Scientist: The target is a DUF982 domain-containing protein from the Rhizobium/Agrobacterium group, possibly just one domain of it, and the binder is a nanobody, numbered sequentially along its chain.

Target: MPFQSRYRPLVDSSWGNWDKPINLRLGRSSTHVVHSPQEALKLMSSEWPGERGDSYHQARRACLAFLKRQASPAQVRRAFLVAAAETGLLH

Starting design: QVQLVESGGGLVQAGGSLRLSCAASGFTFSIDLMAWYRQAPGKEREWVAAINVNGNSAKYADSVKGRFTISRDNAKNTVYLQMNSLKPEDTAVYYCYVLTDDEYWGQGTQVTVSA

Predicted structure:
């Protein structure tokens, strides 16, 4: 097994942060900046508008895999972007 | 070098049609999703339509549903937007969006719909 992602997320939420955060618009006045897989998972669990289709579930699985050290922040970012872009949430 | 080349914009009368194209090249990763956005003068950029890598899932903003059709040709790495029943409200700069390992935006192509 590769020795990636041995570190737990730190109390400092900067661990796992993407170099380029993702801007979303989730409603008329609901704008969010997402910096990490952990923030993405939280937002997907509580505030995701509309249909939770295949791309949503793939992104959610990627977030969970990241917490298990089985996916990189970049892999999660890509899956999350697919879910967001496919449904017009990117701002 | 990653390049997105949009074409097909122009001036058209209300009720008319246009077909936009965006050819993508220079990517080292597979393309996961392609989309169109638009921005009218003085407004925020808004999403228009998106299509997944297989071309079997296309989604549209409510304002264009039933009038616009997004499609893609994976052999040419090209996305299309067929715009029918155009209205003056569709006047905007239309931007191609391509998602691979990163996000890429085209330079935009002007669409002007006269009454």
């Amino acid at each position: 097994m590769p020795f990636q992602s041995r570190y737990r997320p730190l109390v400092d939420s900067s661990w796992g942060n993407w170099d380029k955060p993702i801007n979303l618009r989730l409603g008329r006045s609901s704008t969010h900046v997402v910096h990490s897989p952990q923030e993405a998972l939280k937002l997907m669990s509580s505030e995701w508008p509309g249909e939770r289709g295949d791309s949503y579930h793939q992104a959610r699985r990627a977030c969970l895999a990241f917490l298990k050290r089985q996916a990189s922040p970049a892999q999660v970012r890509r899956a999350f972007l697919v879910a967001a872009a496919e449904t017009g949430l990117l701002h | 070098q990653v390049q997105l080349v949009e074409s097909g914009g122009g001036l058209v009368q209300a009720g008319g049609s246009l077909r936009l194209s965006c050819a993508a090249s220079g990517f080292t990763f597979s393309i996961d999703l392609m989309a169109w956005y638009r921005q009218a003068p003085g407004k925020e950029r808004e999403w228009v339509a998106a299509i997944n890598v297989n071309g079997n899932s296309a989604k549209y903003a409510d304002s264009v549903k039933g009038r616009f059709t997004i499609s893609r040709d994976n052999a040419k790495n090209t996305v299309y937007l067929q715009m029918n029943s155009l209205k003056p409200e569709d006047t905007a700069v239309y931007y191609c969006y391509v998602l691979t390992d990163d996000e890429y935006w085209g330079q935009g192509t002007q669409v002007t719909v006269s009454a």

How does the starting design sit?

Colleague: Mostly against a target helix. The binder's L33, Y97 and L99 cover a nonpolar patch formed by the target's L81, V82, A85 and nearby L90. The binder's D32, D102 and E103 pair with the positive target residues K20, R77 and R78, while its W47 and A50 rest against the target's E86 to G88. All structures and binding effects here are computed estimates that experiments would have to confirm.

Scientist: Does mutating the binder from F to G at position 29 raise, lower or preserve binding?

Colleague: It raises predicted binding, so this becomes the working design. F29, in CDR1, only grazes the target's R78, and glycine makes no lasting contact. The binder's K59 also leaves the target's T87. These contacts don't explain the gain, though the loop may settle more easily without the ring.

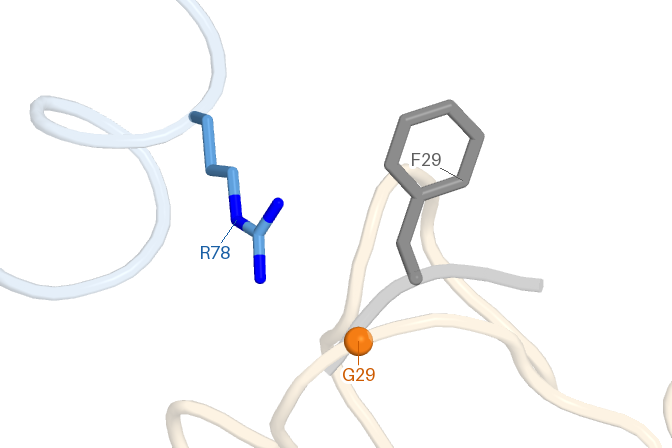
F to G at position 29 near the target's R78, with the old side chain gray, the new one orange and target residues blue. In every panel, a dashed line is a polar contact in that particular model; the text counts only contacts that most of the models share.

Scientist: After E to I at position 103, does the binder attach better?

Colleague: No, it is predicted to attach less well, so E103 stays. This CDR3 glutamate forms a salt bridge with the target's R77 and lies against L81. Isoleucine keeps L81 and reaches L90, but the added nonpolar contact apparently can't replace the charge pair.

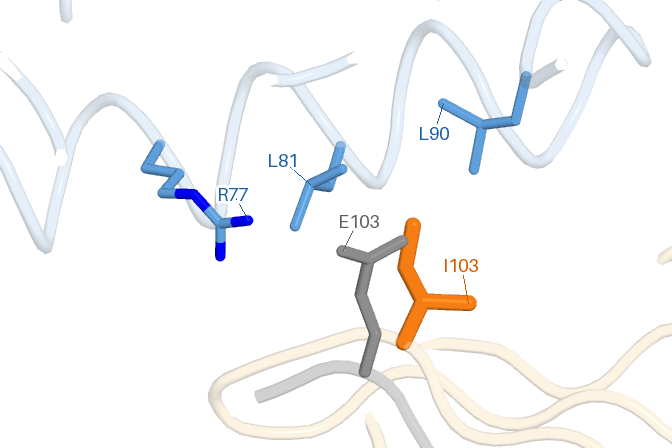
E to I at position 103, with the target's R77, L81 and L90.

Scientist: How does affinity change with D to G at position 32, A to I at 50, L to F at 99 and D to S at 101 together?

Colleague: Predicted affinity falls sharply, and the step is discarded. Beforehand, D32 pairs with the target's R78, A50 touches E86, L99 covers L81 and V82, and D101 brushes R78. The variant has no reliable placement. Crowding or lost charge could be responsible, but no single mutation can be blamed.

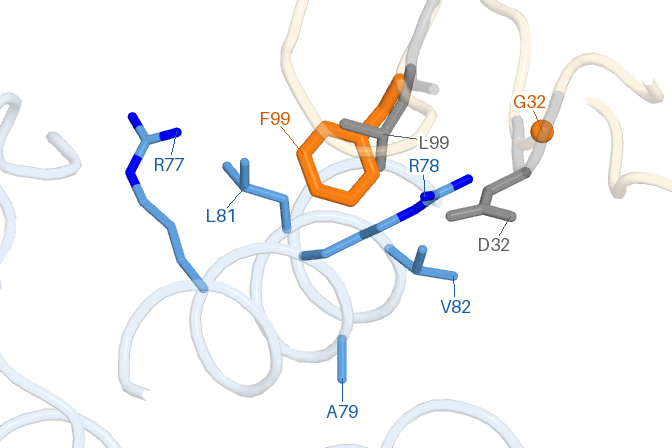
L to F at position 99 and D to G at 32, laid onto the earlier pose, with the target's R77, R78, L81 and V82.

Scientist: Say we combine L to Y at position 33, N to Y at 52, Y to L at 97 and L to H at 99. Gain, loss or no real change?

Colleague: A large predicted loss, so none is kept. N52 has no stable contact, but L33, Y97 and L99 cover the target's nonpolar patch. Reshaping them together may spoil that fit, though the variant's position is too uncertain to tell.

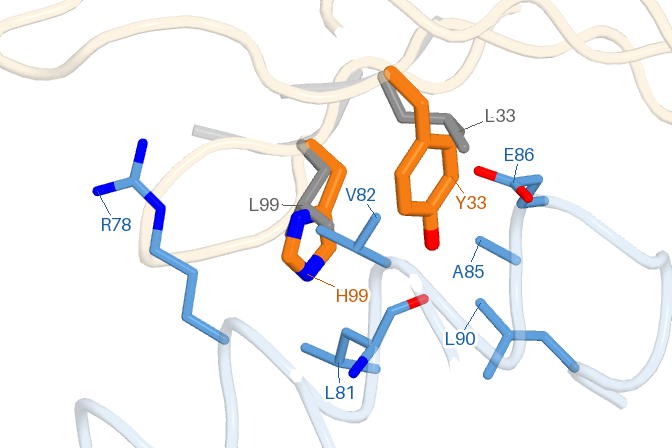
L to Y at position 33 and L to H at 99, laid onto the earlier pose, with the target's L81, V82, A85 and E86.

Scientist: What's the outcome of L to R at position 33 alone?

Colleague: A steep reduction in predicted binding, and leucine stays. L33, in CDR1, rests on the target's A85 and E86, whereas the arginine variant finds no dependable pose. Even with E86 nearby, a long, charged side chain probably suits this spot poorly.

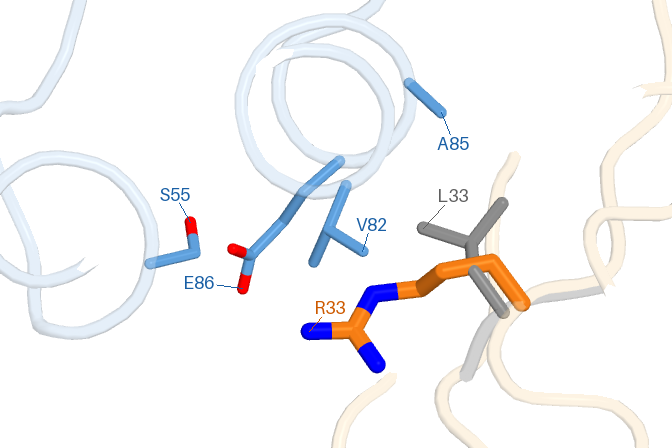
L to R at position 33, with the target's S55, V82, A85 and E86.

Scientist: Does L to V at position 99 raise, lower or preserve binding?

Colleague: It raises it in the predictions, and V99 joins the working design. Like leucine, valine in this CDR3 position covers the target's L81 and V82. The binder's framework residues Y37 and W47 gain hydrogen bonds to the target backbone at L90 and A85 respectively, while K59 loses a salt bridge to E86. The shorter side chain may let the surfaces settle closer.

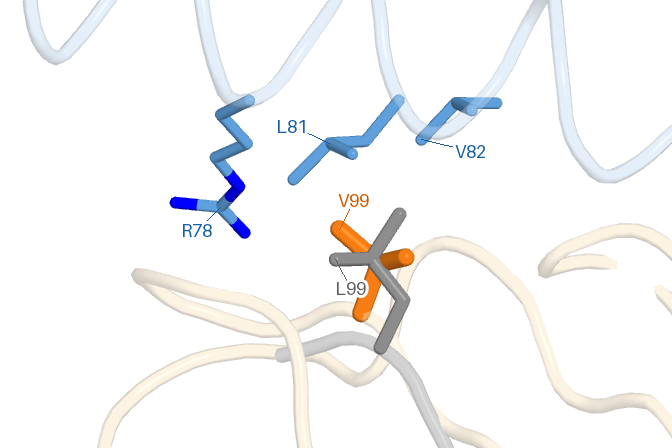
L to V at position 99, with the target's R78, L81 and V82.

Scientist: Does it attach better after T to S at position 100?

Colleague: No, about as before by prediction, so T100 stays. Either residue bonds to the target's R78 through the backbone, which may be why the side chain matters little. The binder's S30 adds a hydrogen bond to R78 without clear benefit.

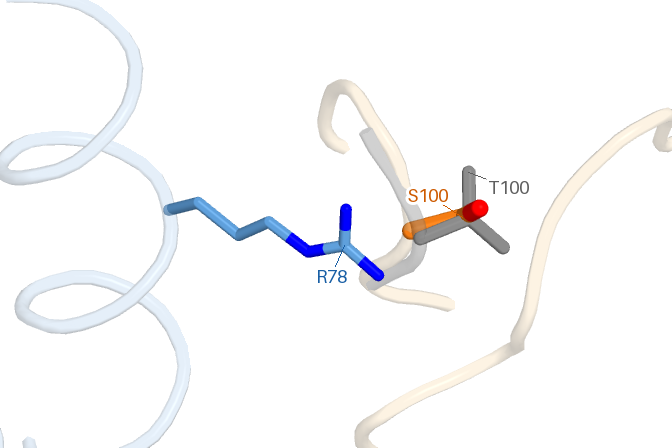
T to S at position 100, with the target's R78.

Scientist: What happens to affinity with G to S at position 29?

Colleague: Predicted affinity holds steady, and glycine remains. Unlike glycine, serine hydrogen-bonds to the target's R78, and the neighboring S30 gains a bond there too. Such bonds may do little more than replace those with water.

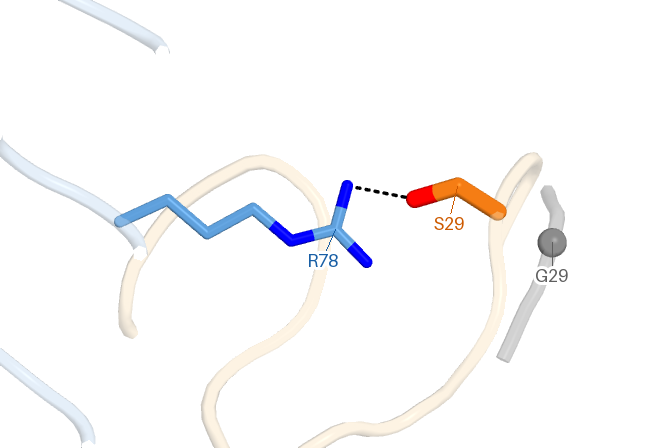
G to S at position 29, with the target's R78.

Scientist: Y to V at position 97: gain, loss or no real change?

Colleague: A predicted loss, so tyrosine stays. Its ring spans the target's A85 and L90, while valine hardly reaches L90. The binder's Y37 picks up contacts there, but W47 loses its bond to A85, and S30 and T100 lose theirs to R78. The ring's bulk seems to support the wider pose.

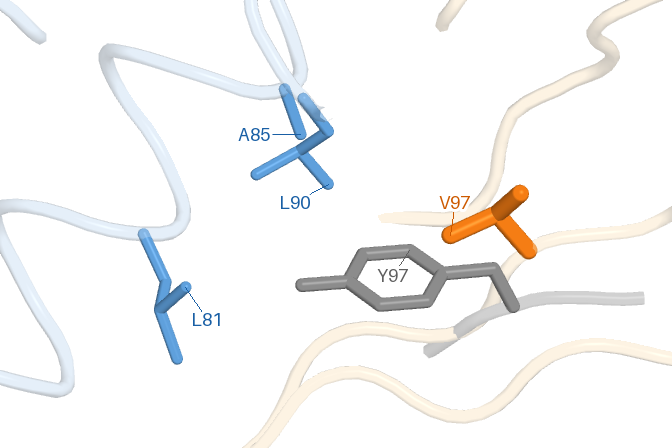
Y to V at position 97, with the target's L81, A85 and L90.

Scientist: What comes of L to P at position 33, K to R at 59, Y to M at 97 and D to P at 102 together?

Colleague: A large predicted reduction, and all are dropped. P33 keeps leucine's contacts, and R59 still pairs with the target's E51. But M97 misses the target's A85, P102 gives up aspartate's salt bridges to K20 and R77, and the binder's W47 loses its bond to A85. The prolines could also distort the loops, but the causes can't be separated.

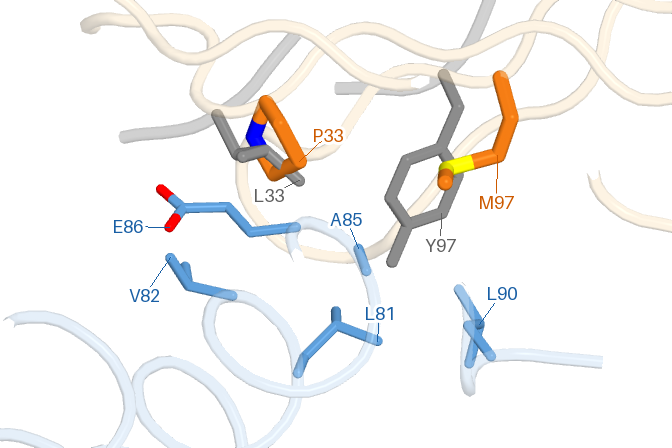
L to P at position 33 and Y to M at 97, with the target's V82, A85, E86 and L90.

Scientist: Does S to T at position 57 raise, lower or preserve binding?

Colleague: It preserves predicted binding and isn't adopted. S57, in CDR2, only skims the target's E86, and threonine has no persistent contact, so little seems at stake.

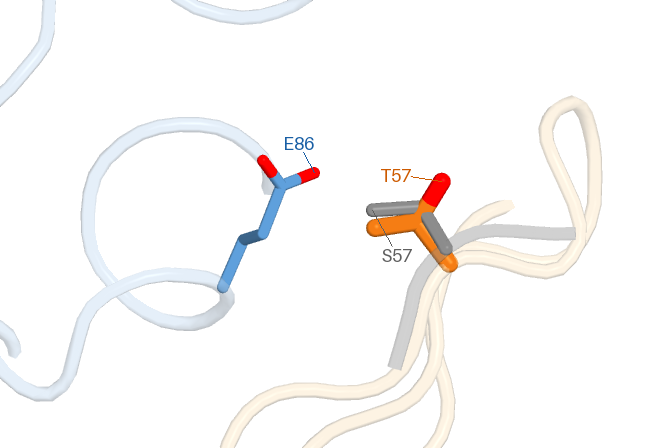
S to T at position 57, with the target's E86.

Scientist: Is attachment better after A to L at position 58?

Colleague: No, it is expected to be much the same, and A58 remains. Neither side chain engages the target, and the neighboring K59 comes off the target's E86 at no evident cost.

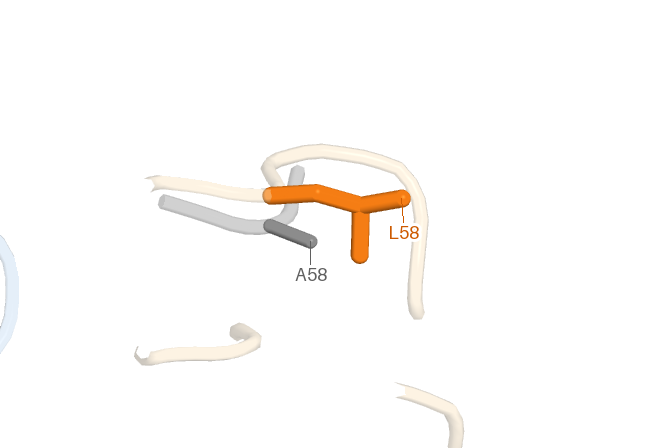
A to L at position 58, with no target residue close enough to draw.

Scientist: How does affinity respond to D to Y at position 32?

Colleague: Computed affinity holds steady, so D32 stays. Aspartate pairs with the target's R78 and touches V82, while tyrosine lies against R78. The backbone bonds from S30 and T100 to R78 also disappear. An aromatic ring against arginine can be favorable, which may offset those losses.

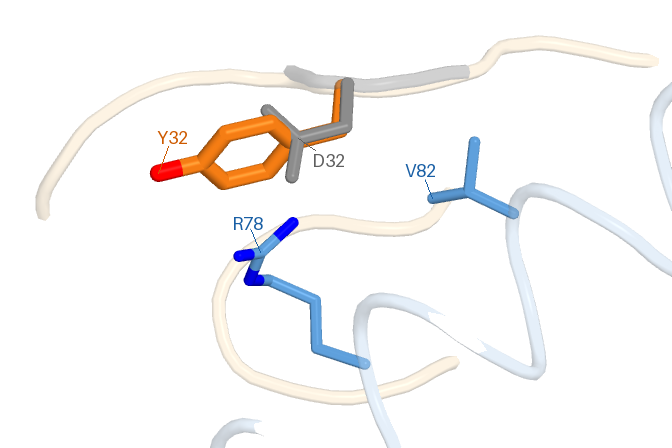
D to Y at position 32, with the target's R78 and V82.

Scientist: Say we put in A to F at position 50. Gain or loss, or neither?

Colleague: A heavy predicted loss, so alanine is kept. Both touch the target's E86 from CDR2, but with phenylalanine, Y37 and W47 lose their bonds to the target backbone, and W47 leaves T87. The ring probably wedges the framework away.

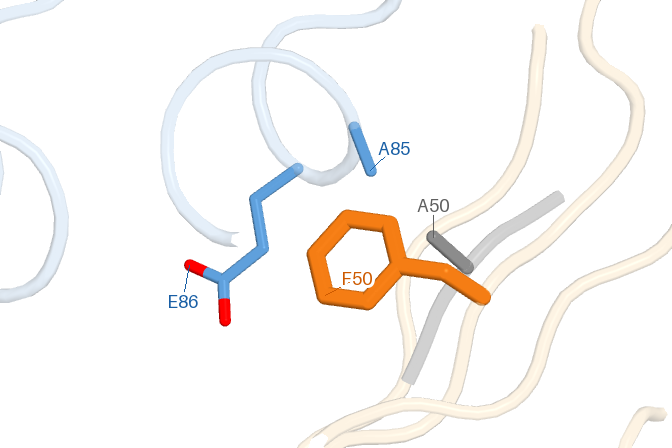
A to F at position 50, with the target's A85 and E86.

Scientist: What's the outcome of D to E at position 101?

Colleague: No meaningful predicted shift, and D101 stays. Both acids sit at the fringe of the target's R78, so the extra length finds no new partner.

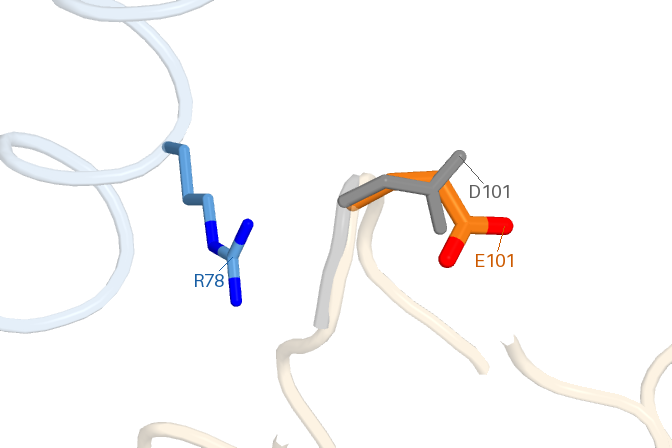
D to E at position 101, with the target's R78.

Scientist: Does E to D at position 103 raise, lower or preserve binding?

Colleague: It preserves it in the predictions, so E103 remains. Aspartate keeps the target's R77 and L81 and adds a salt bridge to K20. Set beside the isoleucine result, this suggests that charge matters more than length here.

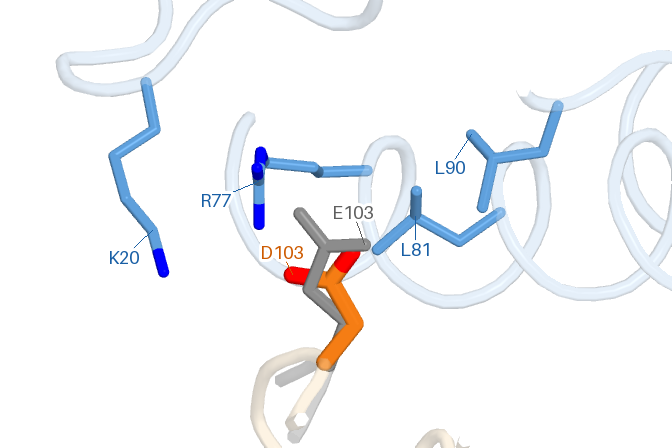
E to D at position 103, with the target's K20, R77 and L81.

Scientist: Does it attach better with G to S at position 29, N to G at 56, A to L at 58 and T to S at 100 together?

Colleague: Yes, it is predicted to attach better, and this becomes the working design. S29 brushes the target's R78, S100 keeps the backbone bond, and positions 56 and 58 still make no steady contact. The binder's S30 gains a hydrogen bond to R78, and N52 now bonds to the target's E86 as K59 leaves it. Glycine might help CDR2 turn, but it never appears alone, and the others are neutral singly, so the credit goes to the combination.

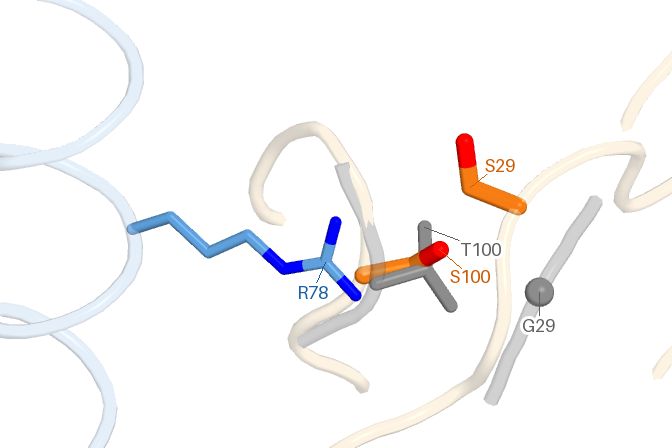
T to S at position 100 and G to S at 29, with the target's R78.

Scientist: How does affinity change with L to N at position 33?

Colleague: Predicted affinity falls steeply, so L33 stays. Leucine covers the target's V82, A85 and E86, which polar asparagine scarcely touches. The binder's W47 loses its hold on A85 and T87, and A50 leaves E86. As with arginine, losing the nonpolar side chain seems to unsettle the interface.

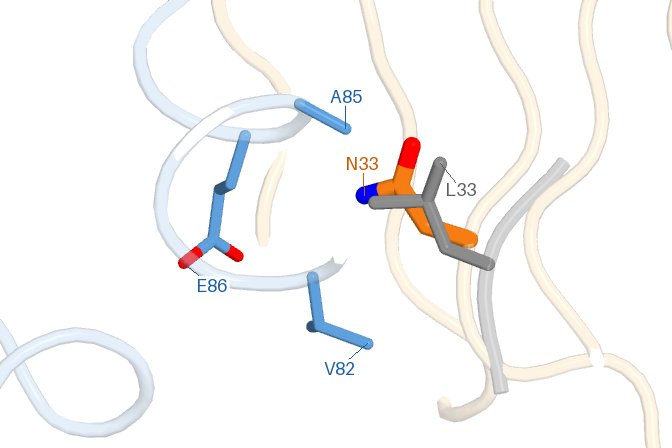
L to N at position 33, with the target's V82, A85 and E86.

Scientist: Which design is best overall?

Colleague: The working design, with S29, G56, L58, V99 and S100. It has a confidently modelled interface and is predicted to bind far better than the start.

Final design: QVQLVESGGGLVQAGGSLRLSCAASGFTSSIDLMAWYRQAPGKEREWVAAINVNGGSLKYADSVKGRFTISRDNAKNTVYLQMNSLKPEDTAVYYCYVVSDDEYWGQGTQVTVSA

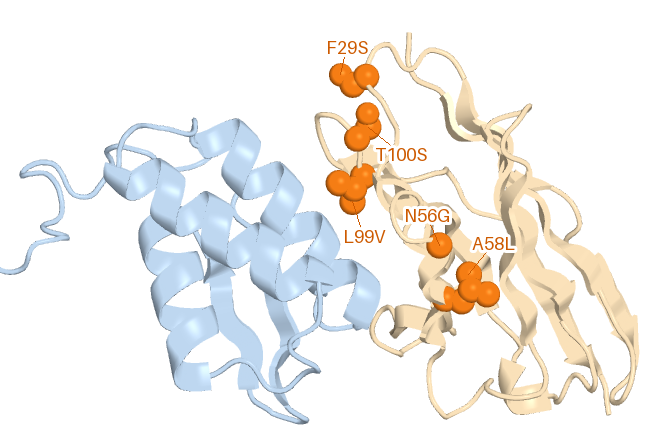
The final complex, with the target pale blue, the binder pale orange and side chains that differ from the start as orange spheres.

Scientist: So what does this target want from a binder?

Colleague: The predictions favor well-fitted cover for the target's L81, V82, A85 and L90: leucine at binder position 33, tyrosine at 97 and compact valine at 99. They favor a small residue at 50, apparently leaving Y37 and W47 room to reach the target backbone, and glycine or serine over phenylalanine at 29.

Around that core, an acid at binder position 103 suits the target's R77. D102 also pairs with K20 and R77, though its own worth isn't isolated. The target's R78 takes hydrogen bonds from binder positions 30 and 100 and accepts aspartate or tyrosine at 32, while positions 57, 58 and 101 tolerate the swaps tried. The predictions argue against a charged or polar residue at 33, a bulky ring at 50, a small side chain at 97 and trading the charge at 103 for nonpolar contact.